# Two Binder Helices on a Pyridoxamine 5'-Phosphate Oxidase Domain

The target is a pyridoxamine 5'-phosphate oxidase N-terminal domain-containing protein from Actinomycetota, and the binder is a 77-residue minibinder. Every structure and every binding outcome here is a computer prediction; no assay stands behind any of them.

Target sequence: MTTASFADVRDEFLRLTTEIVWSTVATVDRLGRPRTRVLHPIWEIVEDLPVGWVLTTKTPVKAAHLAANPHVSCAYWSPAHDTVFAECRASWVEDLPTKQRVWELFRSAPPPLGYDPGESLRTTPDDPTLVLLRLDPWRVGVRTFDDLAARRPGRVWRSPRS

Starting design: GEREWAERLLERVEDAIEEAERKLESVDPIDFEDWMLYKDVLQDLEEALEEAVDEGNVDFAAIAELLRLAYTYNPEN

Structure prediction before any mutation:
């Protein structure tokens, strides 16, 4: 079931991504093959739309893959059989003010979503090897175990295209 | 040759990934993110080496940068 507004999925999206924390994230390599890794996004709402942030390294591999194809897919699954997906356009963000703001977003969130990146990653916000991956979803879906048990389809939001 | 060099390094990288996976099963939560970041770098290095083996084409600059990042983010360094 597709919704017209992110508000219709917002609370469940934020709750489930906060509870599950780690996401399997798929990128596409230069040969068109999917590659996955587990990442730790944190999501915020900006003007009623979702934005995700990942603290990561801009390796030559990720740089090449995202330059060729910036689309990524984030999947969340829990043992309770709740699922979330976010299909996103990814972009690099390297400016210090944004890194500092997102650093505080991670530090201020409740564990285990939140953590102190300075302590855990043994670095500081101005470390040039650690950058942000910004995720702008164009499609988000949630389906809980209650939906599954009731044979309800999940709820899907799709961004208006520009 | 270059392919055999990449194959040998790939085996070492795959061993390092297995070790990182074992650490992720047992480390305290404060160390979990450090090991996750390291494993992510190792998986990118593995991919670059797999491409080198499959295509017979070694991008030495990319491999060198990935090795540097793996050294930097190895929690035991």
């Amino acid at each position: 079931m597709t919704t017209a507004s992110f508000a219709d999925v917002r609370d469940e999206f934020l709750r489930l991504t906060t509870e599950i924390v780690w996401s399997t994230v798929a990128t596409v390599d230069r040969l068109g093959r999917p590659r996955t890794r587990v990442l730790h996004p944190i999501w915020e709402i900006v003007e009623d739309l979702p934005v995700g942030w990942v603290l990561t390294t801009k390796t030559p591999v990720k740089a090449a893959h995202l330059a060729a194809n910036p689309h990524v897919s984030c999947a969340y699954w829990s043992p309770a059989h709740d699922t979330v997906f976010a299909e996103c356009r990814a972009s690099w963000v390297e400016d210090l003010p944004t890194k500092q703001r997102v650093w505080e977003l991670f530090r201020s969130a409740p564990p285990p979503l939140g953590y102190d990146p300075g302590e855990s990653l043994r670095t500081t916000p101005d470390d040039p090897t650690l950058v942000l991956l910004r995720l702008d979803p164009w499609r988000v879906g949630v389906r809980t175990f209650d939906d599954l048990a009731a044979r309800r389809p999940g709820r899907v939001w799709r961004s208006p295209r520009s | 040759g270059e392919r055999e060099w990449a194959e040998r390094l790939l085996e070492r990288v795959e061993d390092a990934i297995e070790e990182a996976e074992r650490k992720l099963e047992s480390v305290d939560p404060i160390d979990f993110e450090d090991w996750m970041l390291y494993k992510d770098v190792l998986q990118d290095l593995e991919e670059a080496l797999e491409e080198a083996v499959d295509e017979g084409n070694v991008d030495f600059a990319a491999i060198a940068e990935l090795l540097r990042l793996a050294y930097t983010y190895n929690p035991e360094n």

## The site

The target offers a mixed surface. Arg30, Arg35 and Arg37 give it positive charge, as does Lys62, which sits beside Pro60 and Val61. Thr56, Thr57 and Thr59 form a small polar patch, Trp22 and Tyr115 supply aromatic rings, and Ser120, Leu121 and Arg122 line another edge. The binder meets this surface mainly with helix 2 and helix 3.

Each trial alters the running best, which at first is the starting design. A variant takes over only if its predicted binding improves.

## The central patch: Thr59, Pro60, Lys62 and Arg35

Trial 1

Q: Is Asp44→Glu/Glu65→Gln a gain-of-affinity substitution?

A: No, it is predicted to reduce affinity by a large margin, and the starting design stays the running best. There, the binder's Asp44 in helix 2 hydrogen-bonds to target Thr59 and forms a salt bridge with target Lys62, while Glu65 in helix 3 rests on target Pro60. The variant has no reliable modelled pose, so its contacts can't be read. Glu keeps the charge of Asp and Gln is close in size to Glu, so the scale of the loss goes unexplained.

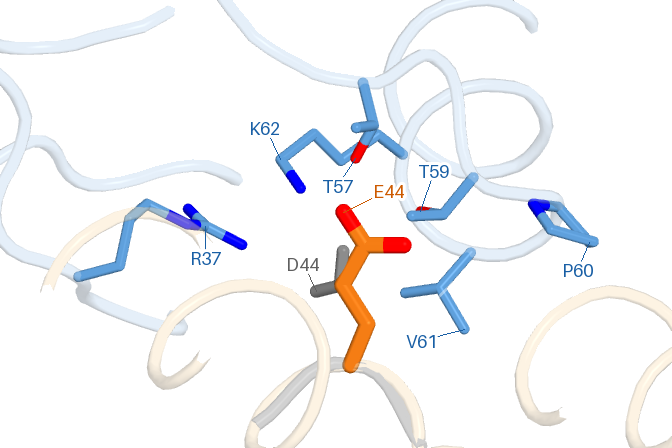
Asp44→Glu (new side chain orange, old one gray) laid onto the earlier design's pose, near target residues Thr59, Val61 and Lys62 (blue). Each close-up shows one of several predicted models, with close polar atoms joined by dashes; the text counts only contacts that most of the models share.

Trial 2

Q: Suppose Ile30→Val/Tyr73→Leu were introduced into the binder. What would happen to its binding?

A: It would probably weaken greatly, so the running best stands. Ile30 packs on target Glu119 and makes a backbone hydrogen bond to Ser120; Val30 holds no steady contact. In helix 3, Tyr73 packs on target Thr57 and Thr129 and hydrogen-bonds to Thr129, whereas Leu73 only grazes Thr57 and Thr59. Leu lacks an aromatic ring and may fill this spot poorly, but the whole binder sits differently, so neither substitution can be singled out.

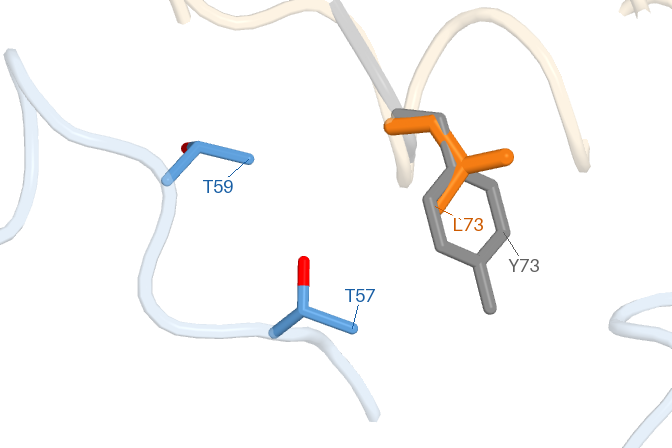
Tyr73→Leu, with the old binder laid onto the new pose, near target Thr57 and Thr59.

Trial 3

Q: Would Glu47→Leu/Leu66→His strengthen how the binder grips the target?

A: No, the predicted grip is far weaker, and the running best is kept. Glu47 in helix 2 forms a salt bridge with target Arg35 and hydrogen-bonds to His65, despite lying near the like-charged Asp29. Leu66 in helix 3 packs on target Thr59 and Pro60. Neither replacement finds a steady contact, and the binder's Glu51 and Ala62 also lose theirs, with Arg30 and Pro60. An uncharged Leu47 cannot pair with Arg35, which may be part of the loss.

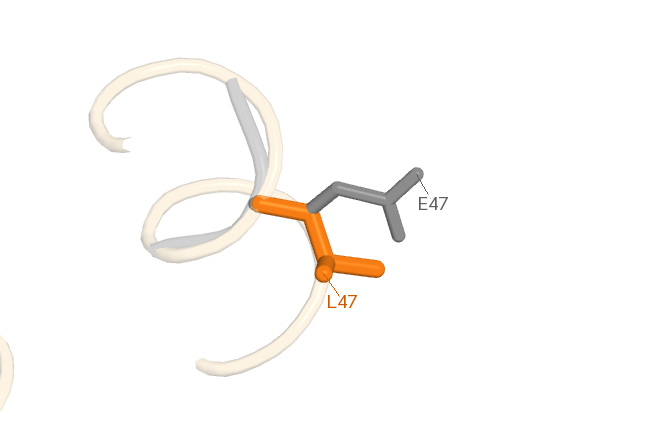
Glu47→Leu, with the old binder laid onto the new pose; no target residue is close enough to be drawn.

Trial 4

Q: Is the Asp44→Gln/Leu66→Tyr variant going to bind the target worse?

A: Yes, much worse by prediction, and the running best does not change. Asp44 has its salt bridge with target Lys62 and Leu66 its packing on Thr59 and Pro60, but the variant yields no trustworthy pose to compare. Gln44 is polar yet carries no charge to offer Lys62, a plausible cost that can't be separated from the larger, partly polar Tyr66.

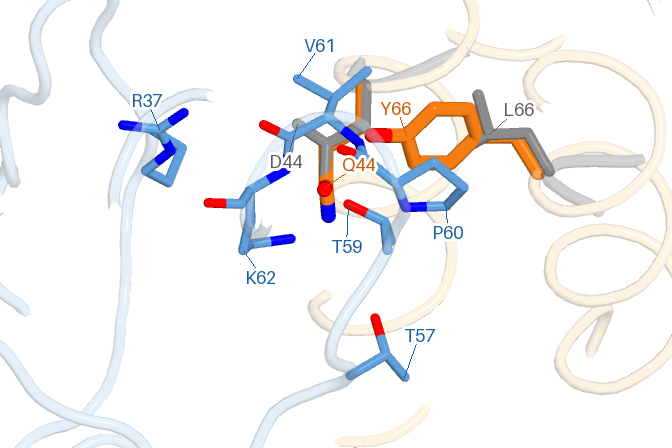
Asp44→Gln/Leu66→Tyr laid onto the earlier design's pose, near target Thr59, Pro60 and Lys62.

Trial 5

Q: Is binding to the target preserved, improved, or reduced following Asp44→Leu/Glu47→Gln?

A: Reduced, and by a lot, according to the prediction; the running best remains. Both positions give up a negative charge, one facing target Lys62 and the other Arg35. No dependable pose emerges, so the new contacts are unknown, but losing two charge pairs at once is a likely contributor.

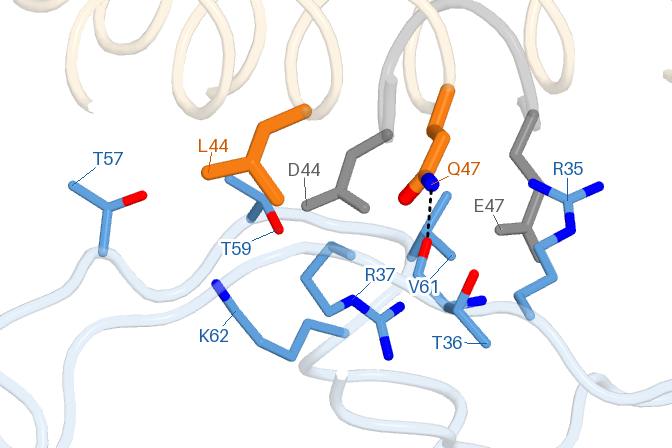
Asp44→Leu/Glu47→Gln, near target Arg35, Thr59 and Lys62.

## The ends of the helices: Tyr115, Ser120 and Asp127

Trial 6

Q: Is Ile30→Val/Glu33→Pro a gain-of-affinity substitution?

A: Yes, predicted affinity improves, and both substitutions carry forward in a new running best. Val30 keeps the packing on target Glu119 and the backbone hydrogen bond to Ser120. Glu33 had hydrogen-bonded to target Trp22 and His40 and packed on His40 and Tyr115; Pro33 packs on Tyr115 and Ser120 instead. Nearby, the binder's Asp34 now packs on Ser120 and Met36 on Trp22. A compact nonpolar residue may suit the Tyr115 ring, though the two substitutions are not tested apart.

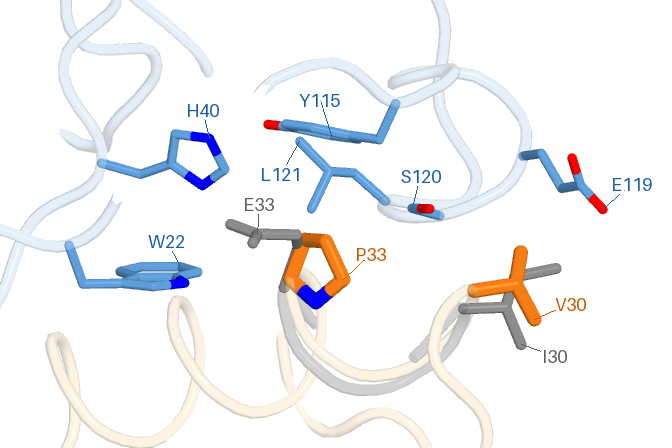
Glu33→Pro/Ile30→Val, near target Trp22, Tyr115, Glu119 and Ser120.

Trial 7

Q: Suppose Asn57→His/Thr72→Arg were introduced into the binder. What would happen to its binding?

A: It would likely improve, and both substitutions join the running best. Position 57, in a loop, has no steady target contact before or after. Thr72, in helix 3, merely brushes target Arg122 and Thr129, while Arg72 hydrogen-bonds to Thr123 and forms a salt bridge with Asp127. That new charge pair probably outweighs its closeness to the like-charged Arg122. Tyr73 gains a backbone hydrogen bond to Arg122 as Asn74 and Asn77 lose theirs.

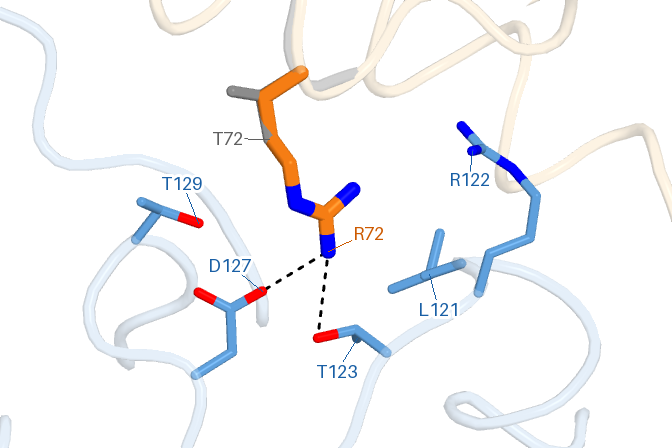
Thr72→Arg, near target Arg122, Thr123, Asp127 and Thr129.

Trial 8

Q: Would Pro33→Glu/Arg72→Thr strengthen how the binder grips the target?

A: No, the grip is predicted to weaken severely, and the running best holds. Both positions return to their starting residues, giving up Pro33's packing on target Tyr115 and Ser120 and Arg72's salt bridge with Asp127. The variant's pose is too uncertain to read. Thr72 has no charge to pair with Asp127, which may matter, but the two reversals come together.

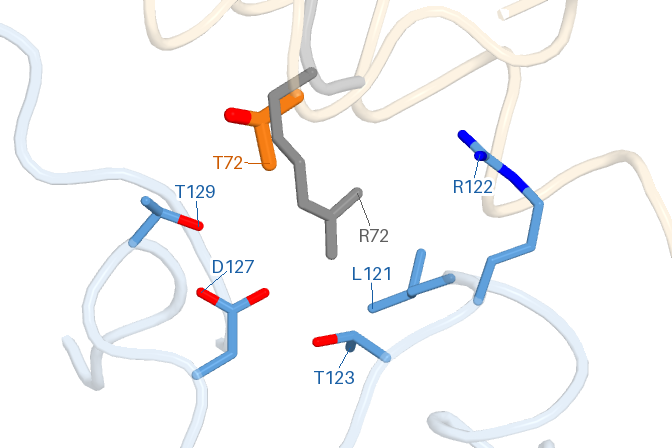
Arg72→Thr laid onto the earlier design's pose, near target Arg122, Thr123 and Asp127.

## Along helix 2: Thr57, Arg30 and Arg122

Trial 9

Q: Is the Val41→Phe/Glu55→Ile variant going to bind the target worse?

A: Yes, worse by prediction, so the running best is unchanged. Phe41 still packs on target Thr57, as Val41 does. Glu55 has a salt bridge with target Arg30, and uncharged Ile55 only skims that residue. The missing charge pair is the clearest change, but the bulkier Phe41 could also be at fault.

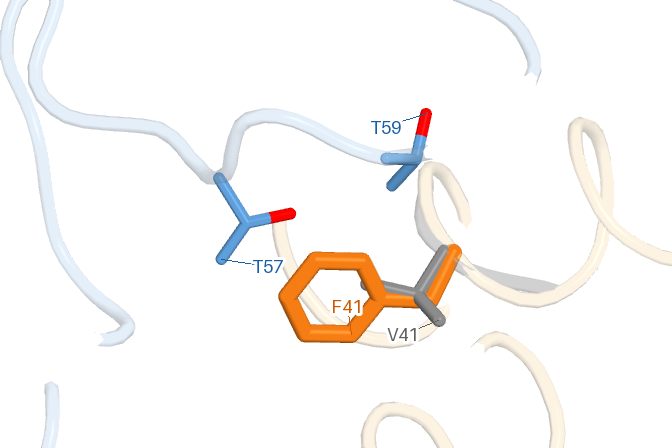
Val41→Phe, near target Thr57 and Thr59.

Trial 10

Q: Is binding to the target preserved, improved, or reduced following Asp34→Leu/Leu69→His?

A: Preserved, as far as the prediction shows, and the running best stays. Asp34 packs on target Ser120 and forms a salt bridge with Arg122; Leu34 packs on Leu121 and Arg122. In helix 3, Leu69 packs on target Thr59 and Thr129, but His69 touches its surroundings only lightly. The binder's Asp31 picks up a salt bridge with Arg122, which may offset the charge lost at position 34.

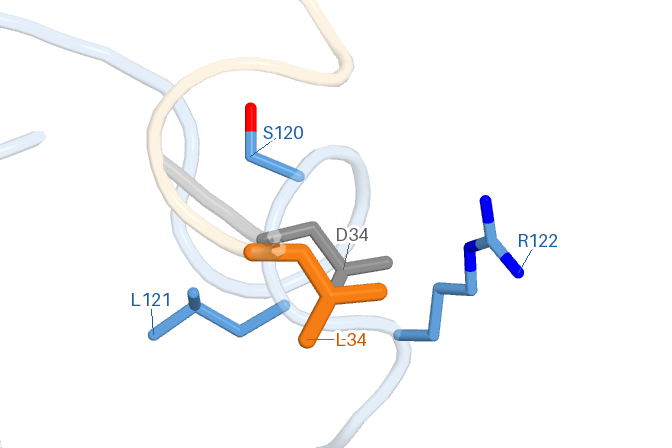
Asp34→Leu, near target Ser120, Leu121 and Arg122.

Trial 11

Q: Is Pro33→Lys/Asp34→Asn a gain-of-affinity substitution?

A: No, predicted affinity is about unchanged, and the running best is retained. Lys33 packs on target Trp22, His40 and Tyr115, and its side chain hydrogen-bonds to His40 and the backbone of Pro112. Asn34 hydrogen-bonds to the backbone of Ser120 but gives up the salt bridge with Arg122. Val30 also loses its contacts with Glu119 and Ser120, so gains and losses may cancel.

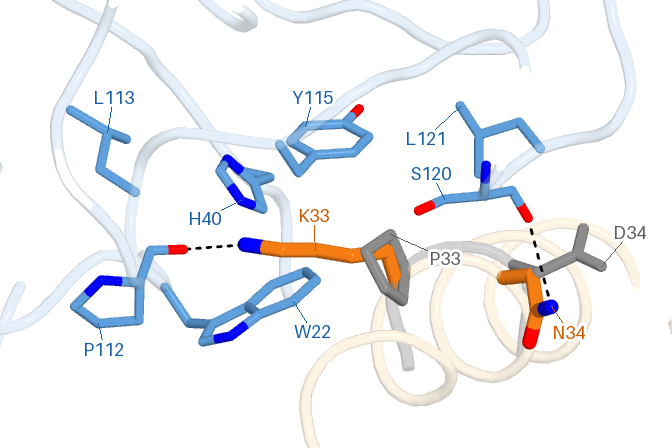
Pro33→Lys/Asp34→Asn, near target Trp22, His40, Pro112, Tyr115 and Ser120.

## Across helix 2: from Trp22 to Lys62

Trial 12

Q: Suppose Met36→Leu/Asp44→Ile were introduced into the binder. What would happen to its binding?

A: It would probably weaken by a large margin, leaving the running best in place. Met36 packs on target Trp22 and Val38, and Asp44 forms its salt bridge with Lys62. The variant's pose cannot be trusted. Ile44 has no charge for Lys62, a likely cost, although Leu36 may contribute.

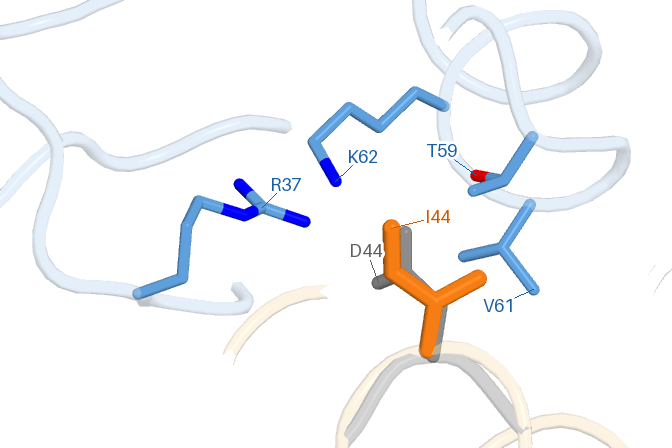
Asp44→Ile laid onto the earlier design's pose, near target Thr59, Val61 and Lys62.

Trial 13

Q: Would Asp34→Leu/Met36→Gln strengthen how the binder grips the target?

A: No, predicted binding stays roughly where it was, and the running best is not replaced. Leu34 trades the salt bridge with target Arg122 for packing on Leu121 and Arg122. Gln36 still packs on Trp22 and Val38, much as Met36 does, so its polar side chain appears tolerable there.

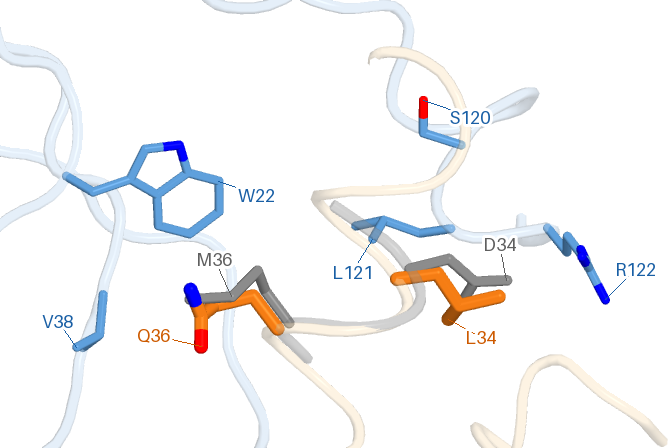
Asp34→Leu/Met36→Gln, near target Trp22, Val38, Leu121 and Arg122.

Trial 14

Q: Is the Leu9→Glu/Glu51→Asp variant going to bind the target worse?

A: No, about equally by prediction, and the running best carries on. Position 9, in helix 1, has no steady target contact with either residue. Glu51 forms a salt bridge with target Arg30 but lies near the like-charged Asp29; the shorter Asp51 holds neither contact. Losing an attraction and a repulsion together may leave little net effect.

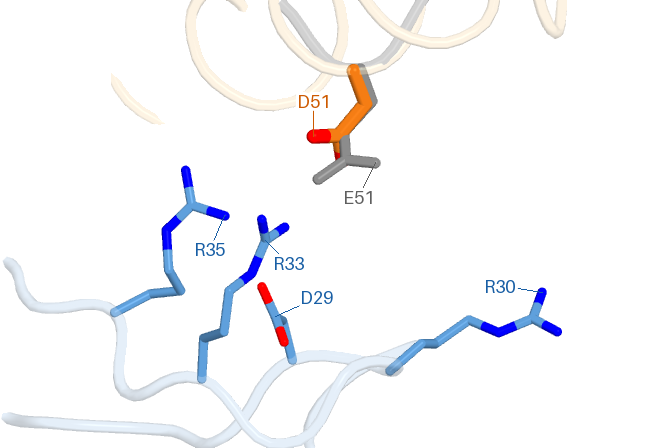
Glu51→Asp, near target Asp29, Arg30 and Arg35.

Trial 15

Q: Is binding to the target preserved, improved, or reduced following Asp34→Gly/Tyr73→Phe?

A: Preserved, the prediction suggests, with no new running best. Gly34 has almost no side chain and just grazes target Ser120 and Leu121. Phe73 keeps the packing on Thr57 and Thr129 but loses the hydrogen bond to Thr129. The retained aromatic ring may be what counts most at position 73.

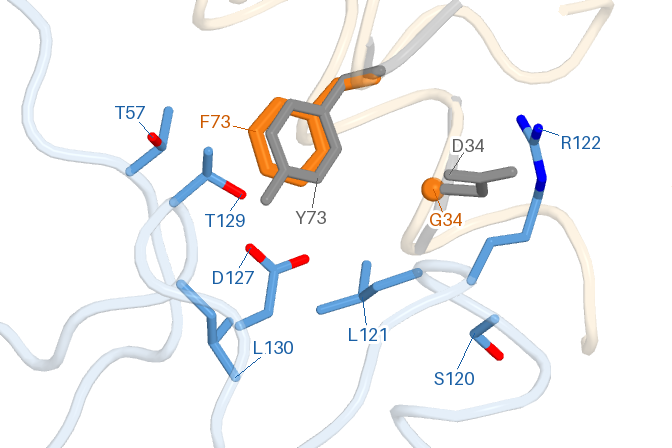
Tyr73→Phe/Asp34→Gly, near target Thr57, Ser120, Arg122 and Thr129.

Trial 16

Q: Is Asp34→Glu/Glu55→Asn a gain-of-affinity substitution?

A: No, predicted affinity is much the same, and the running best stands. Glu34 keeps the negative charge yet makes only light contact with target Ser120, Leu121 and Arg122. Asn55 loses the salt bridge with Arg30. New backbone hydrogen bonds from Asn74 and Asn77 to Arg122 may compensate.

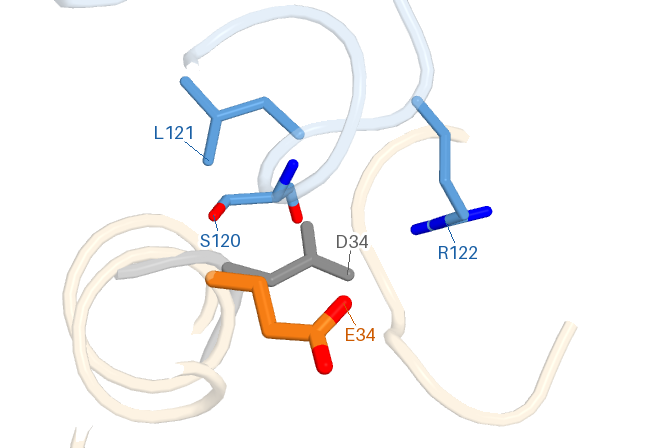
Asp34→Glu, near target Ser120, Leu121 and Arg122.

Trial 17

Q: Suppose Pro33→Tyr/Asp44→Glu were introduced into the binder. What would happen to its binding?

A: It would probably weaken greatly, and the running best is kept. Yet Tyr33 packs on target Trp22, His40 and Tyr115, and Glu44 retains the hydrogen bond to Thr59 and the salt bridge with Lys62, even adding hydrogen bonds to the backbone of Val61 and Lys62. Val30 does lose its contacts with Glu119 and Ser120, but the contacts as a whole do not account for so large a drop.

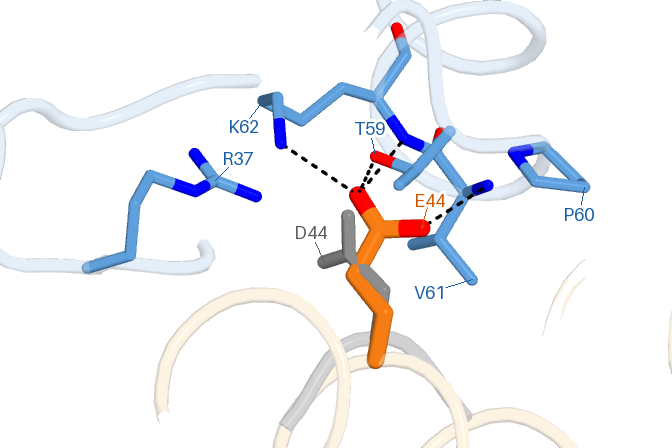
Asp44→Glu, near target Thr59, Val61 and Lys62.

## The final design

The overall best is the design from Trial 7, carrying Ile30→Val, Glu33→Pro, Asn57→His and Thr72→Arg. Its predicted binding is far better than the starting design's.

Final design: GEREWAERLLERVEDAIEEAERKLESVDPVDFPDWMLYKDVLQDLEEALEEAVDEGHVDFAAIAELLRLAYRYNPEN

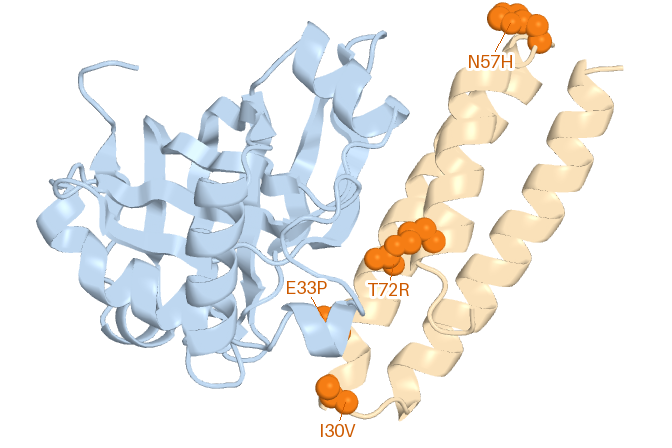
The whole final complex, with the target pale blue, the binder pale orange, and the side chains that differ from the start shown as orange spheres.

## What this target wants from a binder

The predictions favor negative charge on helix 2 facing the target's basic residues. Asp44, opposite Lys62 and Thr59, is the clearest case: Glu, Gln, Leu and Ile all come with large predicted losses, though always beside a second substitution. Since even Glu fares badly, the predictions favor keeping Asp itself. Glu47, opposite Arg35, also looks worth keeping, as both uncharged replacements coincide with large predicted losses.

On helix 3, the predictions favor Arg72 near Asp127, an aromatic residue at 73 against Thr57 and Thr129, and Leu66 on Thr59 and Pro60. The evidence for each comes from paired substitutions. At position 33, Pro accompanies a predicted improvement and Lys is tolerated, while a return to Glu and a change to Tyr each coincide with a large predicted loss.

Other positions look forgiving. Position 34 accepts Leu, Asn, Gly or Glu with little predicted change, so its salt bridge with Arg122 seems dispensable. The Arg30 contacts of Glu51 and Glu55 can also be lost without clear harm, although Ile55 alongside Phe41 is predicted to do worse. What to avoid, above all, is removing the charge at 44 or 47. Nor do more modelled contacts guarantee stronger predicted binding, as the Tyr33 and Glu44 pair shows.